Designing a minibinder against a ketosteroid isomerase-related protein

The site on this ketosteroid isomerase-related protein from Rhodoblastus posed a problem of mixed chemistry. Aromatic and aliphatic side chains lay among acidic and basic ones, so a binder had to cover nonpolar surface without burying charges that had no partner. All structures were computed, and each outcome describes binding as predicted, not as observed in an experiment.

Target sequence: MDYFWMGRDDYMAICRDIYAQRARGDLETGLALFHENATYRLLGSRAIIPAAGLRVGKQEIREAWKAFDVDFEIVAFEVDDFAADVPRISYMSWHMTLRNRGTGALADIEGVDSIKWEDRKIVEWTRYFDTALVAALGQSDGHSEP

Starting binder sequence: SDEDREIAKKLYKGLRRRADRDGNSEEDYELLSQVRISFFSGPTAAELLQLFREALSDDEIEALLAESE

Co-folded model of the target and the binder:
């Protein structure tokens, strides 16, 4: 039985807040919501998008988020749509503006996240996004290293 | 306890309604955000209730309980 009363809009708010916290440089508040052995996957080739690929466990996720945030700033993030089979799974479509920190170049990208929950913790987060635009953004000034 | 769970549930719902209705929504949305983070981190109902007691006066708690029906 569900002890708590959180619904679709509450799941949407917490997912939006993870991005907002990260954009402000706070990685730990969002990471606290992940299961210790959670998986985090950004679709794409790590050779092209260094942040891509599968991460297992909070430590790997933290390292991947830090590495991405060294090169890129999340300037804006907006949830476009949110669907949930509460409490098991959520799907979030979004758009964001990224800045290459080295050049100041901007790109508007969009994507969809699939988020699975267990015991109110995130156990799996998969992100599907426009890898071509992010790769191009990273290559605009010589910051295209993997 | 079941009583703590019901009280925490009513407070959350009441606070959400107040935040949506009233012009003084910034502080309310911040508390709602803190409660959601705490909820997803795995607290007991008593721990959530303590969050409300730390952030709200007794009069505010009574008002929110009345608002949640």
């Amino acid at each position: 039985m569900d002890y708590f009363w959180m619904g679709r809009d509450d799941y949407m708010a917490i997912c939006r807040d993870i991005y907002a916290q990260r954009a402000r440089g706070d990685l730990e508040t969002g990471l606290a919501l992940f299961h210790e052995n959670a998986t985090y996957r950004l679709l794409g080739s790590r050779a092209i998008i260094p942040a891509a690929g599968l991460r297992v466990g909070k430590q790997e996720i933290r390292e991947a988020w830090k590495a991405f945030d060294v090169d890129f700033e999340i300037v804006a993030f907006e949830v476009d749509d949110f669907a949930a089979d509460v409490p098991r799974i959520s799907y979030m479509s979004w758009h964001m503006t990224l800045r290459n920190r080295g050049t100041g170049a901007l790109a508007d990208i969009e994507g969809v996240d699939s988020i699975k929950w267990e015991d109110r913790k995130i156990v799996e987060w998969t992100r599907y996004f426009d890898t071509a635009l992010v790769a191009a953004l990273g290559q605009s000034d010589g910051h295209s290293e993997p | 306890s079941d009583e703590d769970r019901e009280i925490a549930k009513k407070l959350y719902k009441g606070l959400r309604r107040r935040a949506d209705r009233d012009g003084n929504s910034e502080e309310d949305y911040e508390l709602l955000s803190q409660v959601r983070i705490s909820f997803f981190s795995g607290p007991t109902a008593a721990e959530l209730l303590q969050l409300f007691r730390e952030a709200l006066s007794d009069d505010e708690i009574e008002a929110l309980l009345a608002e949640s029906e």

The starting design, a three-helix minibinder of 69 residues, had no reliably modelled position on the target. It served as the first reference, the running best from which each candidate was made and with which it was compared. All substitutions were in the binder.

1. Val35→Glu + Ala45→Ser ranked lower. These substitutions made helices 2 and 3 more polar, but neither reference nor candidate docked convincingly, so no contact could explain the drop.

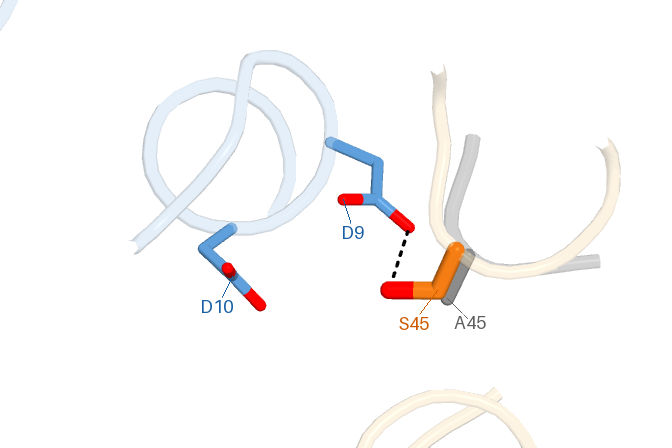
Ala45→Ser near target Asp9 and Asp10, with the old binder laid onto the new pose, the old side chain gray, the new one orange and target residues blue. These views use one predicted model apiece and draw its polar contacts as dashes; the text follows the consensus of the predictions, so the two can differ.

2. Arg5→Tyr + Phe40→Tyr was a predicted loss. Helix 1 traded a charge for an aromatic ring and helix 2 acquired a hydroxyl. The binding mode remained uncertain, as did the cause.

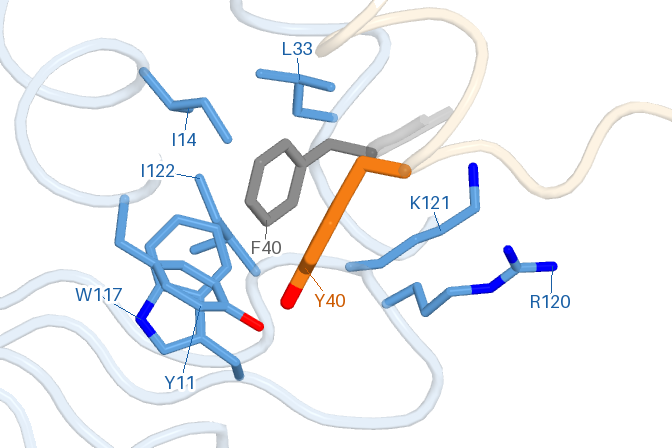
Phe40→Tyr with target Tyr11, Ile14, Leu33 and Trp117.

3. Lys9→Arg + Ile37→Ala ranked worse. The pair kept a positive charge on helix 1 and removed nonpolar bulk from helix 2, again without a dependable interface to interpret.

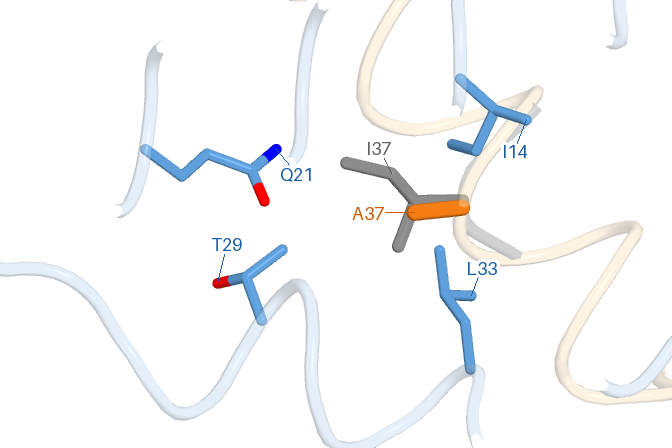
Ile37→Ala with target Ile14, Gln21, Thr29 and Leu33.

4. Lys9→Arg alone left the ranking about the same and the placement unresolved. This suggested that Ile37→Ala had caused the previous loss. The starting design remained the reference.

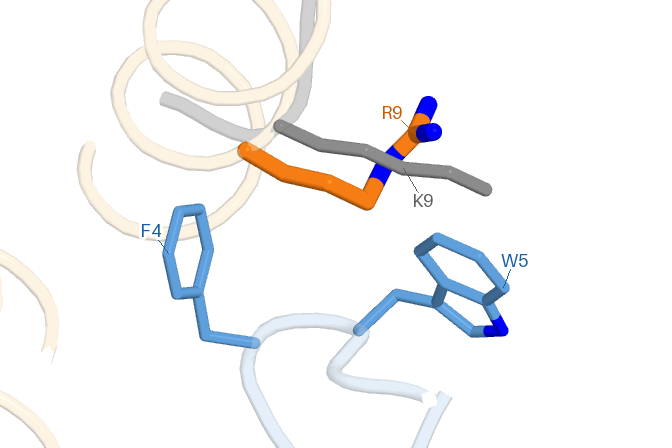
Lys9→Arg beside target Phe4 and Trp5.

5. Arg5→Glu + Pro43→Leu produced a large predicted gain and became the reference. A well-defined complex now appeared, with Glu5 on helix 1 resting against target Trp5 and the backbone of loop residue Leu43 hydrogen bonding to target Arg120. Replacing proline frees a backbone NH and relaxes the chain, which may have let the loop fit. The charge reversal could also have helped, and the two effects were not separated.

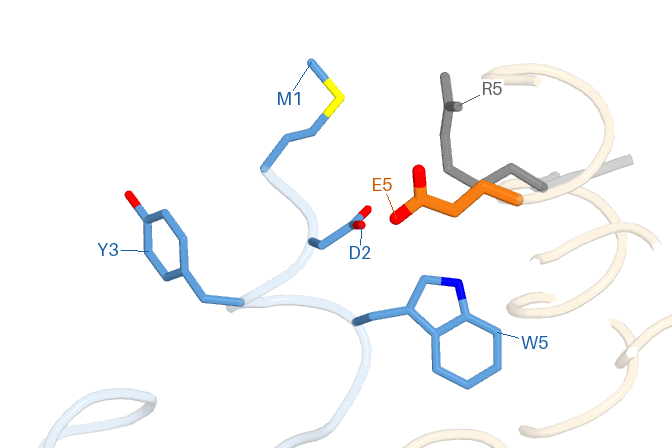
Arg5→Glu with target Met1, Asp2, Tyr3 and Trp5.

6. Arg36→Glu ranked far lower. From helix 2, the arginine had lain across target Asp10, Ala13 and Ile14 and formed a salt bridge with target Asp17. With glutamate, the model no longer placed the binder reliably, probably because attraction to this acidic patch had become repulsion.

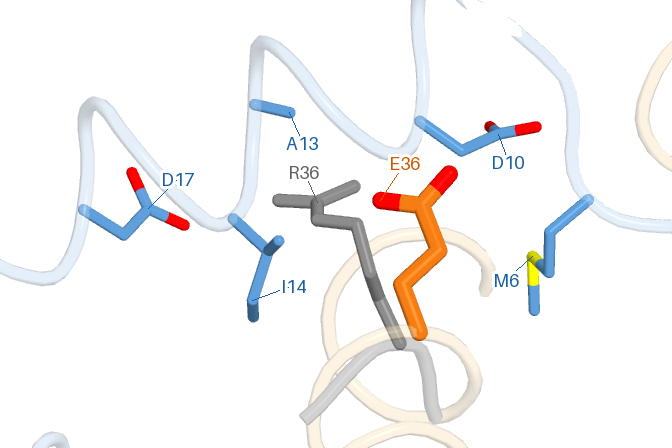
Arg36→Glu with target Asp10, Ala13, Ile14 and Asp17.

7. Asp2→Glu + Gly42→Val was predicted to bind much more weakly. Position 2 on helix 1 made no consistent contact in either form. In the loop, Val42 leaned on target Arg120 and Lys121 but lacked the backbone hydrogen bond that glycine had made to Arg120. Binder Arg36 also shifted from target Ile14 toward Met6. A branched residue plausibly disturbed a turn suited to glycine, although it was not tested alone.

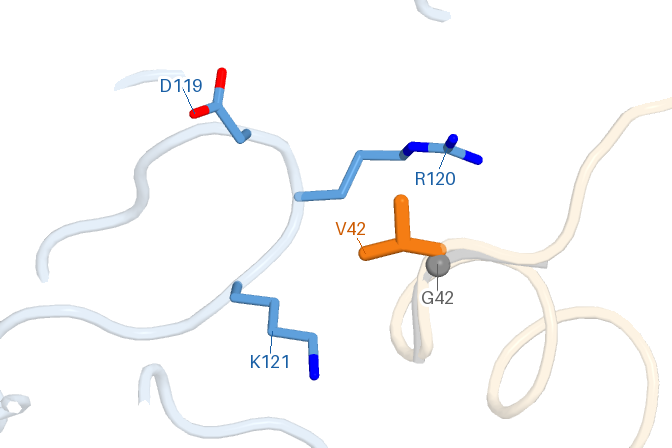
Gly42→Val beside target Asp119, Arg120 and Lys121.

8. Ala8→Leu + Phe40→Tyr ranked far worse, and the defined binding mode was lost. Ala8 on helix 1 had touched target Trp5, while Phe40 had sat among target Met6, Tyr11, Ile14, Trp117 and Arg120. A hydroxyl in that largely nonpolar pocket could have been costly, as could extra bulk against the tryptophan.

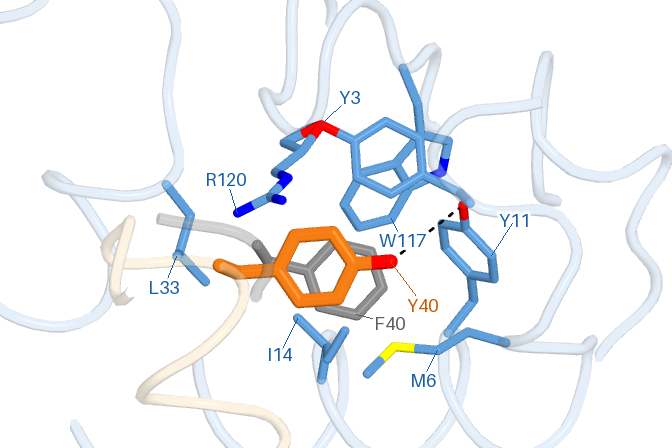
Phe40→Tyr among target Met6, Tyr11, Ile14, Trp117 and Arg120.

9. Ser41→Ala ranked higher and was carried forward. At the end of helix 2, serine had only grazed target Ala32, Leu33 and Lys121, whereas the alanine backbone hydrogen bonded to Lys121. Binder Arg36 gained contact with target Met6, and binder Ile37 left target Thr29. Alanine favors helices and has no hydroxyl to satisfy, so it may have positioned the backbone better.

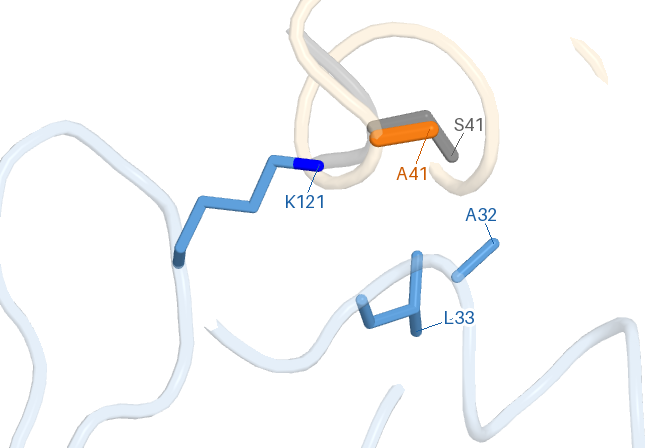
Ser41→Ala with target Ala32, Leu33 and Lys121.

10. Lys9→Arg + Phe40→Met was a large predicted loss. Position 9 stayed against target Trp5. Met40 retained target Tyr11, Ile14 and Trp117 and reached Leu33 and Arg120, but gave up Met6. Elsewhere, binder Ser33 hydrogen bonded to target Asp17 and binder Ile37 regained target Thr29, while binder Arg36 came close to the like charge of target Arg16. Losing the aromatic ring seemed the likelier cause, though Lys9→Arg had looked neutral only in a poorly docked design.

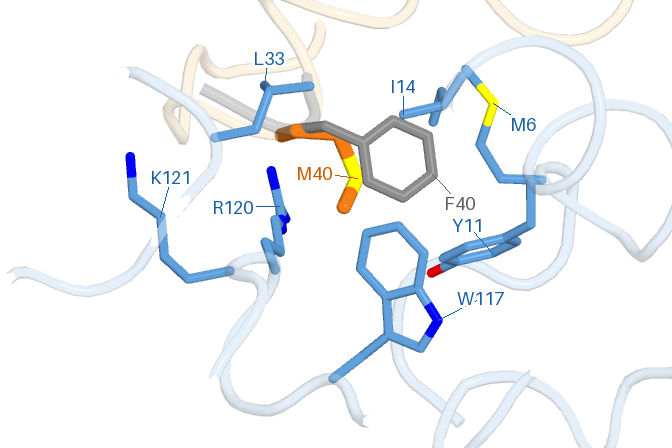
Phe40→Met among target Met6, Tyr11, Ile14, Leu33 and Trp117.

11. Glu5→Pro + Arg36→Glu was expected to be a much weaker binder and had no settled position on the target. Glu5 had only brushed target Trp5, but proline might have distorted helix 1. The charge reversal at position 36, which removed the partner of target Asp17, had already been enough alone to cause a large loss.

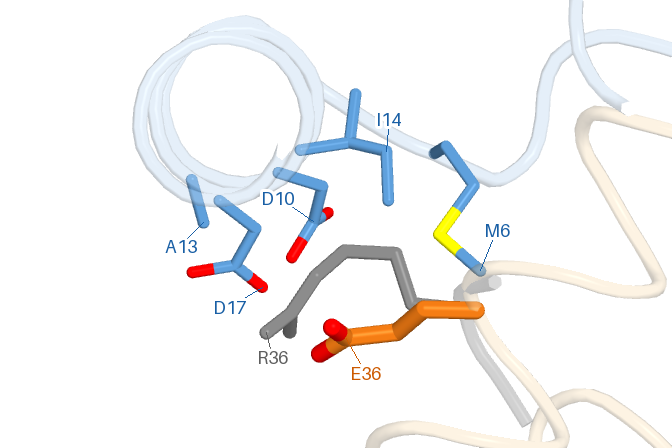
Arg36→Glu with target Met6, Asp10, Ala13 and Asp17.

12. Ala8→Leu + Phe40→Leu ranked much lower. Leu8 made fuller contact with target Trp5. Leu40 kept target Ile14 and Trp117 and added Leu33 and Arg120, but lost Met6 and Tyr11. Binder Tyr12 also lost target Met6, and binder Arg36 lost target Ala13. As with methionine, a nonpolar chain appeared to be a poor replacement for the flat ring, although Leu8 may have shared the blame.

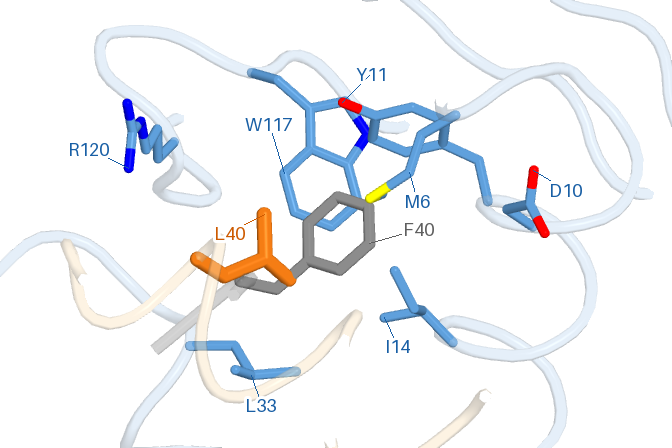
Phe40→Leu among target Met6, Tyr11, Ile14, Leu33 and Trp117.

13. Arg36→Val + Gly42→Glu ranked far worse. Valine could not reproduce the salt bridge to target Asp17, and glutamate replaced the flexible glycine whose backbone had bonded to target Arg120. No trustworthy complex emerged, and either substitution could have been responsible.

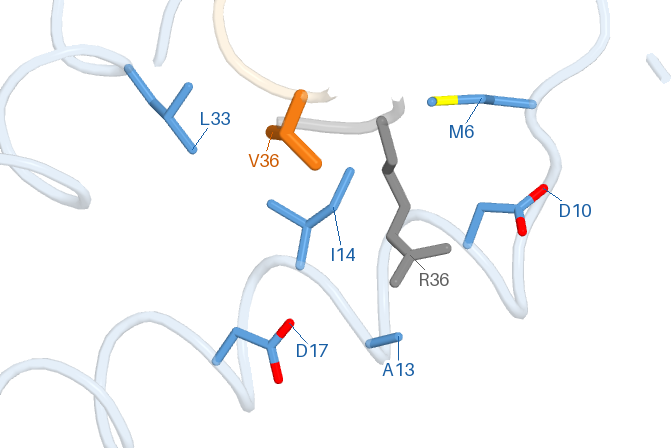
Arg36→Val with target Asp10, Ala13, Ile14 and Asp17.

14. Glu6→Gln + Phe39→Tyr made little predicted difference and was not retained. Position 6 on helix 1 had no lasting target contact before or after. On helix 2, Tyr39 preserved the contacts with target Met6 and Arg120, including the backbone hydrogen bond to the latter, and added Trp5. Binder Ile37 also reached target Thr29 and Leu33. A hydroxyl thus seemed tolerated at position 39, but the added contacts brought no evident benefit.

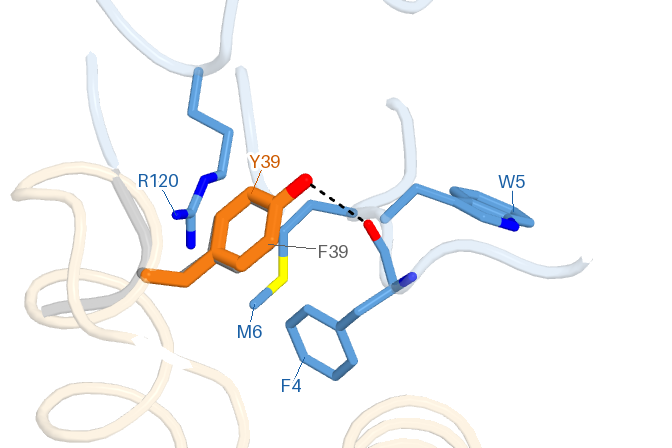
Phe39→Tyr with target Phe4, Trp5, Met6 and Arg120.

15. Tyr12→Leu + Phe40→Asp gave a large predicted loss and left the docking uncertain. Tyr12 on helix 1 had covered target Trp5, Met6 and Asp10 and hydrogen bonded to Asp10, which a leucine side chain cannot do. Aspartate put a charge where Phe40 had met nonpolar surface. Both changes were plausibly harmful.

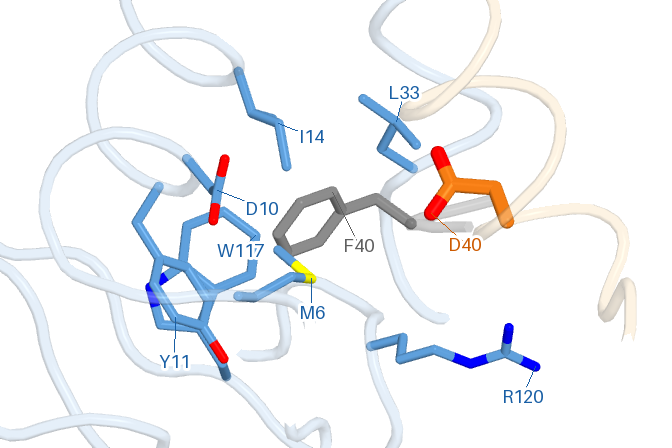
Phe40→Asp with target Met6, Tyr11, Ile14 and Trp117.

16. Ala8→Val + Arg17→Glu was predicted to bind more weakly. Val8 pressed on target Trp5, which alanine had only skimmed, while position 17 on helix 1 made no persistent contact. Binder Ile37 and Phe40 gained target Thr29 and Arg120, respectively, and binder Arg36 lost target Met6. These contacts did not clearly explain the loss, which may have reflected valine's lower helix preference or the altered charge.

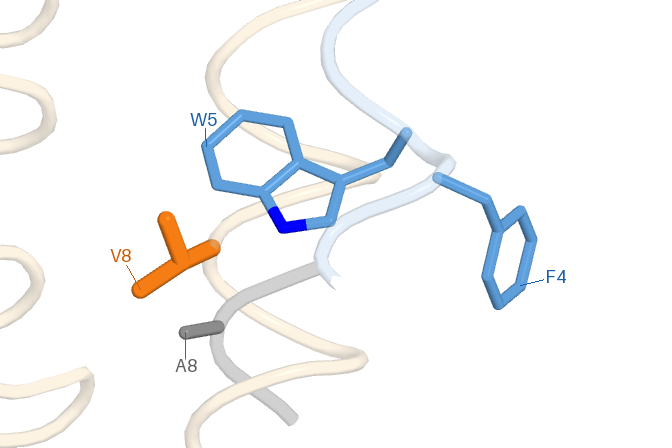
Ala8→Val beside target Phe4 and Trp5.

17. Gly23→Pro + Ile37→Leu ranked better and became the reference. Ile37 had touched only target Ile14, whereas Leu37 spanned Ile14, Thr29 and Leu33. Binder Arg36 lost contact with target Met6. Leucine may have fitted this patch better, and proline, though away from the interface, may have stiffened its loop. Neither was tested alone.

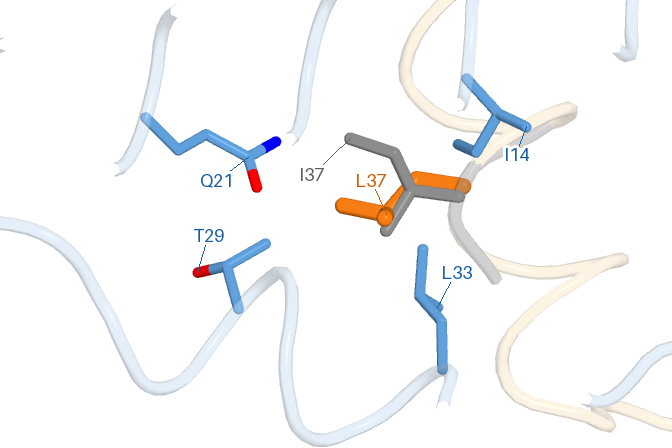
Ile37→Leu with target Ile14, Gln21, Thr29 and Leu33.

Candidate 17 was the best design overall and ranked far above the start, with a confidently modelled interface. It carried Arg5→Glu + Gly23→Pro + Ile37→Leu + Ser41→Ala + Pro43→Leu.

Final binder sequence: SDEDEEIAKKLYKGLRRRADRDPNSEEDYELLSQVRLSFFAGLTAAELLQLFREALSDDEIEALLAESE

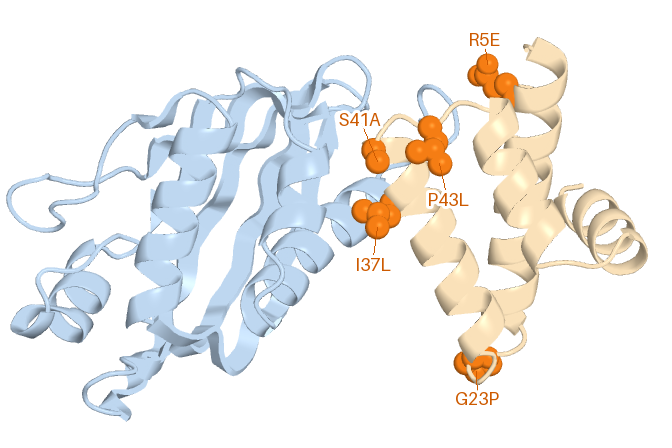
The final complex, with the target pale blue, the binder pale orange and side chains that differ from the start as orange spheres.

The predictions favored a nonpolar core on binder helix 2, with Phe40 against target Met6, Tyr11, Ile14 and Trp117, and Leu37 against target Ile14, Thr29 and Leu33. Position 39 accepted either phenylalanine or tyrosine. Binder Ala8, Lys9, Tyr12, Phe39 and Leu48 surrounded target Trp5.

The target's acidic patch favored positive charges and hydrogen bond donors. In the final model, binder Arg16 and Arg36 formed salt bridges with target Asp10, Arg36 having earlier paired with Asp17, and binder Tyr12 hydrogen bonded to Asp10. Target Arg120 was held by the backbone of binder Phe39 and Leu43, and target Lys121 by that of binder Ala41, with alanine preferred there over serine.

The clearest change to avoid was a negative charge at binder position 36. Replacing Phe40, Gly42 or Tyr12, or enlarging Ala8, also accompanied predicted losses whenever tried, although always alongside a second substitution.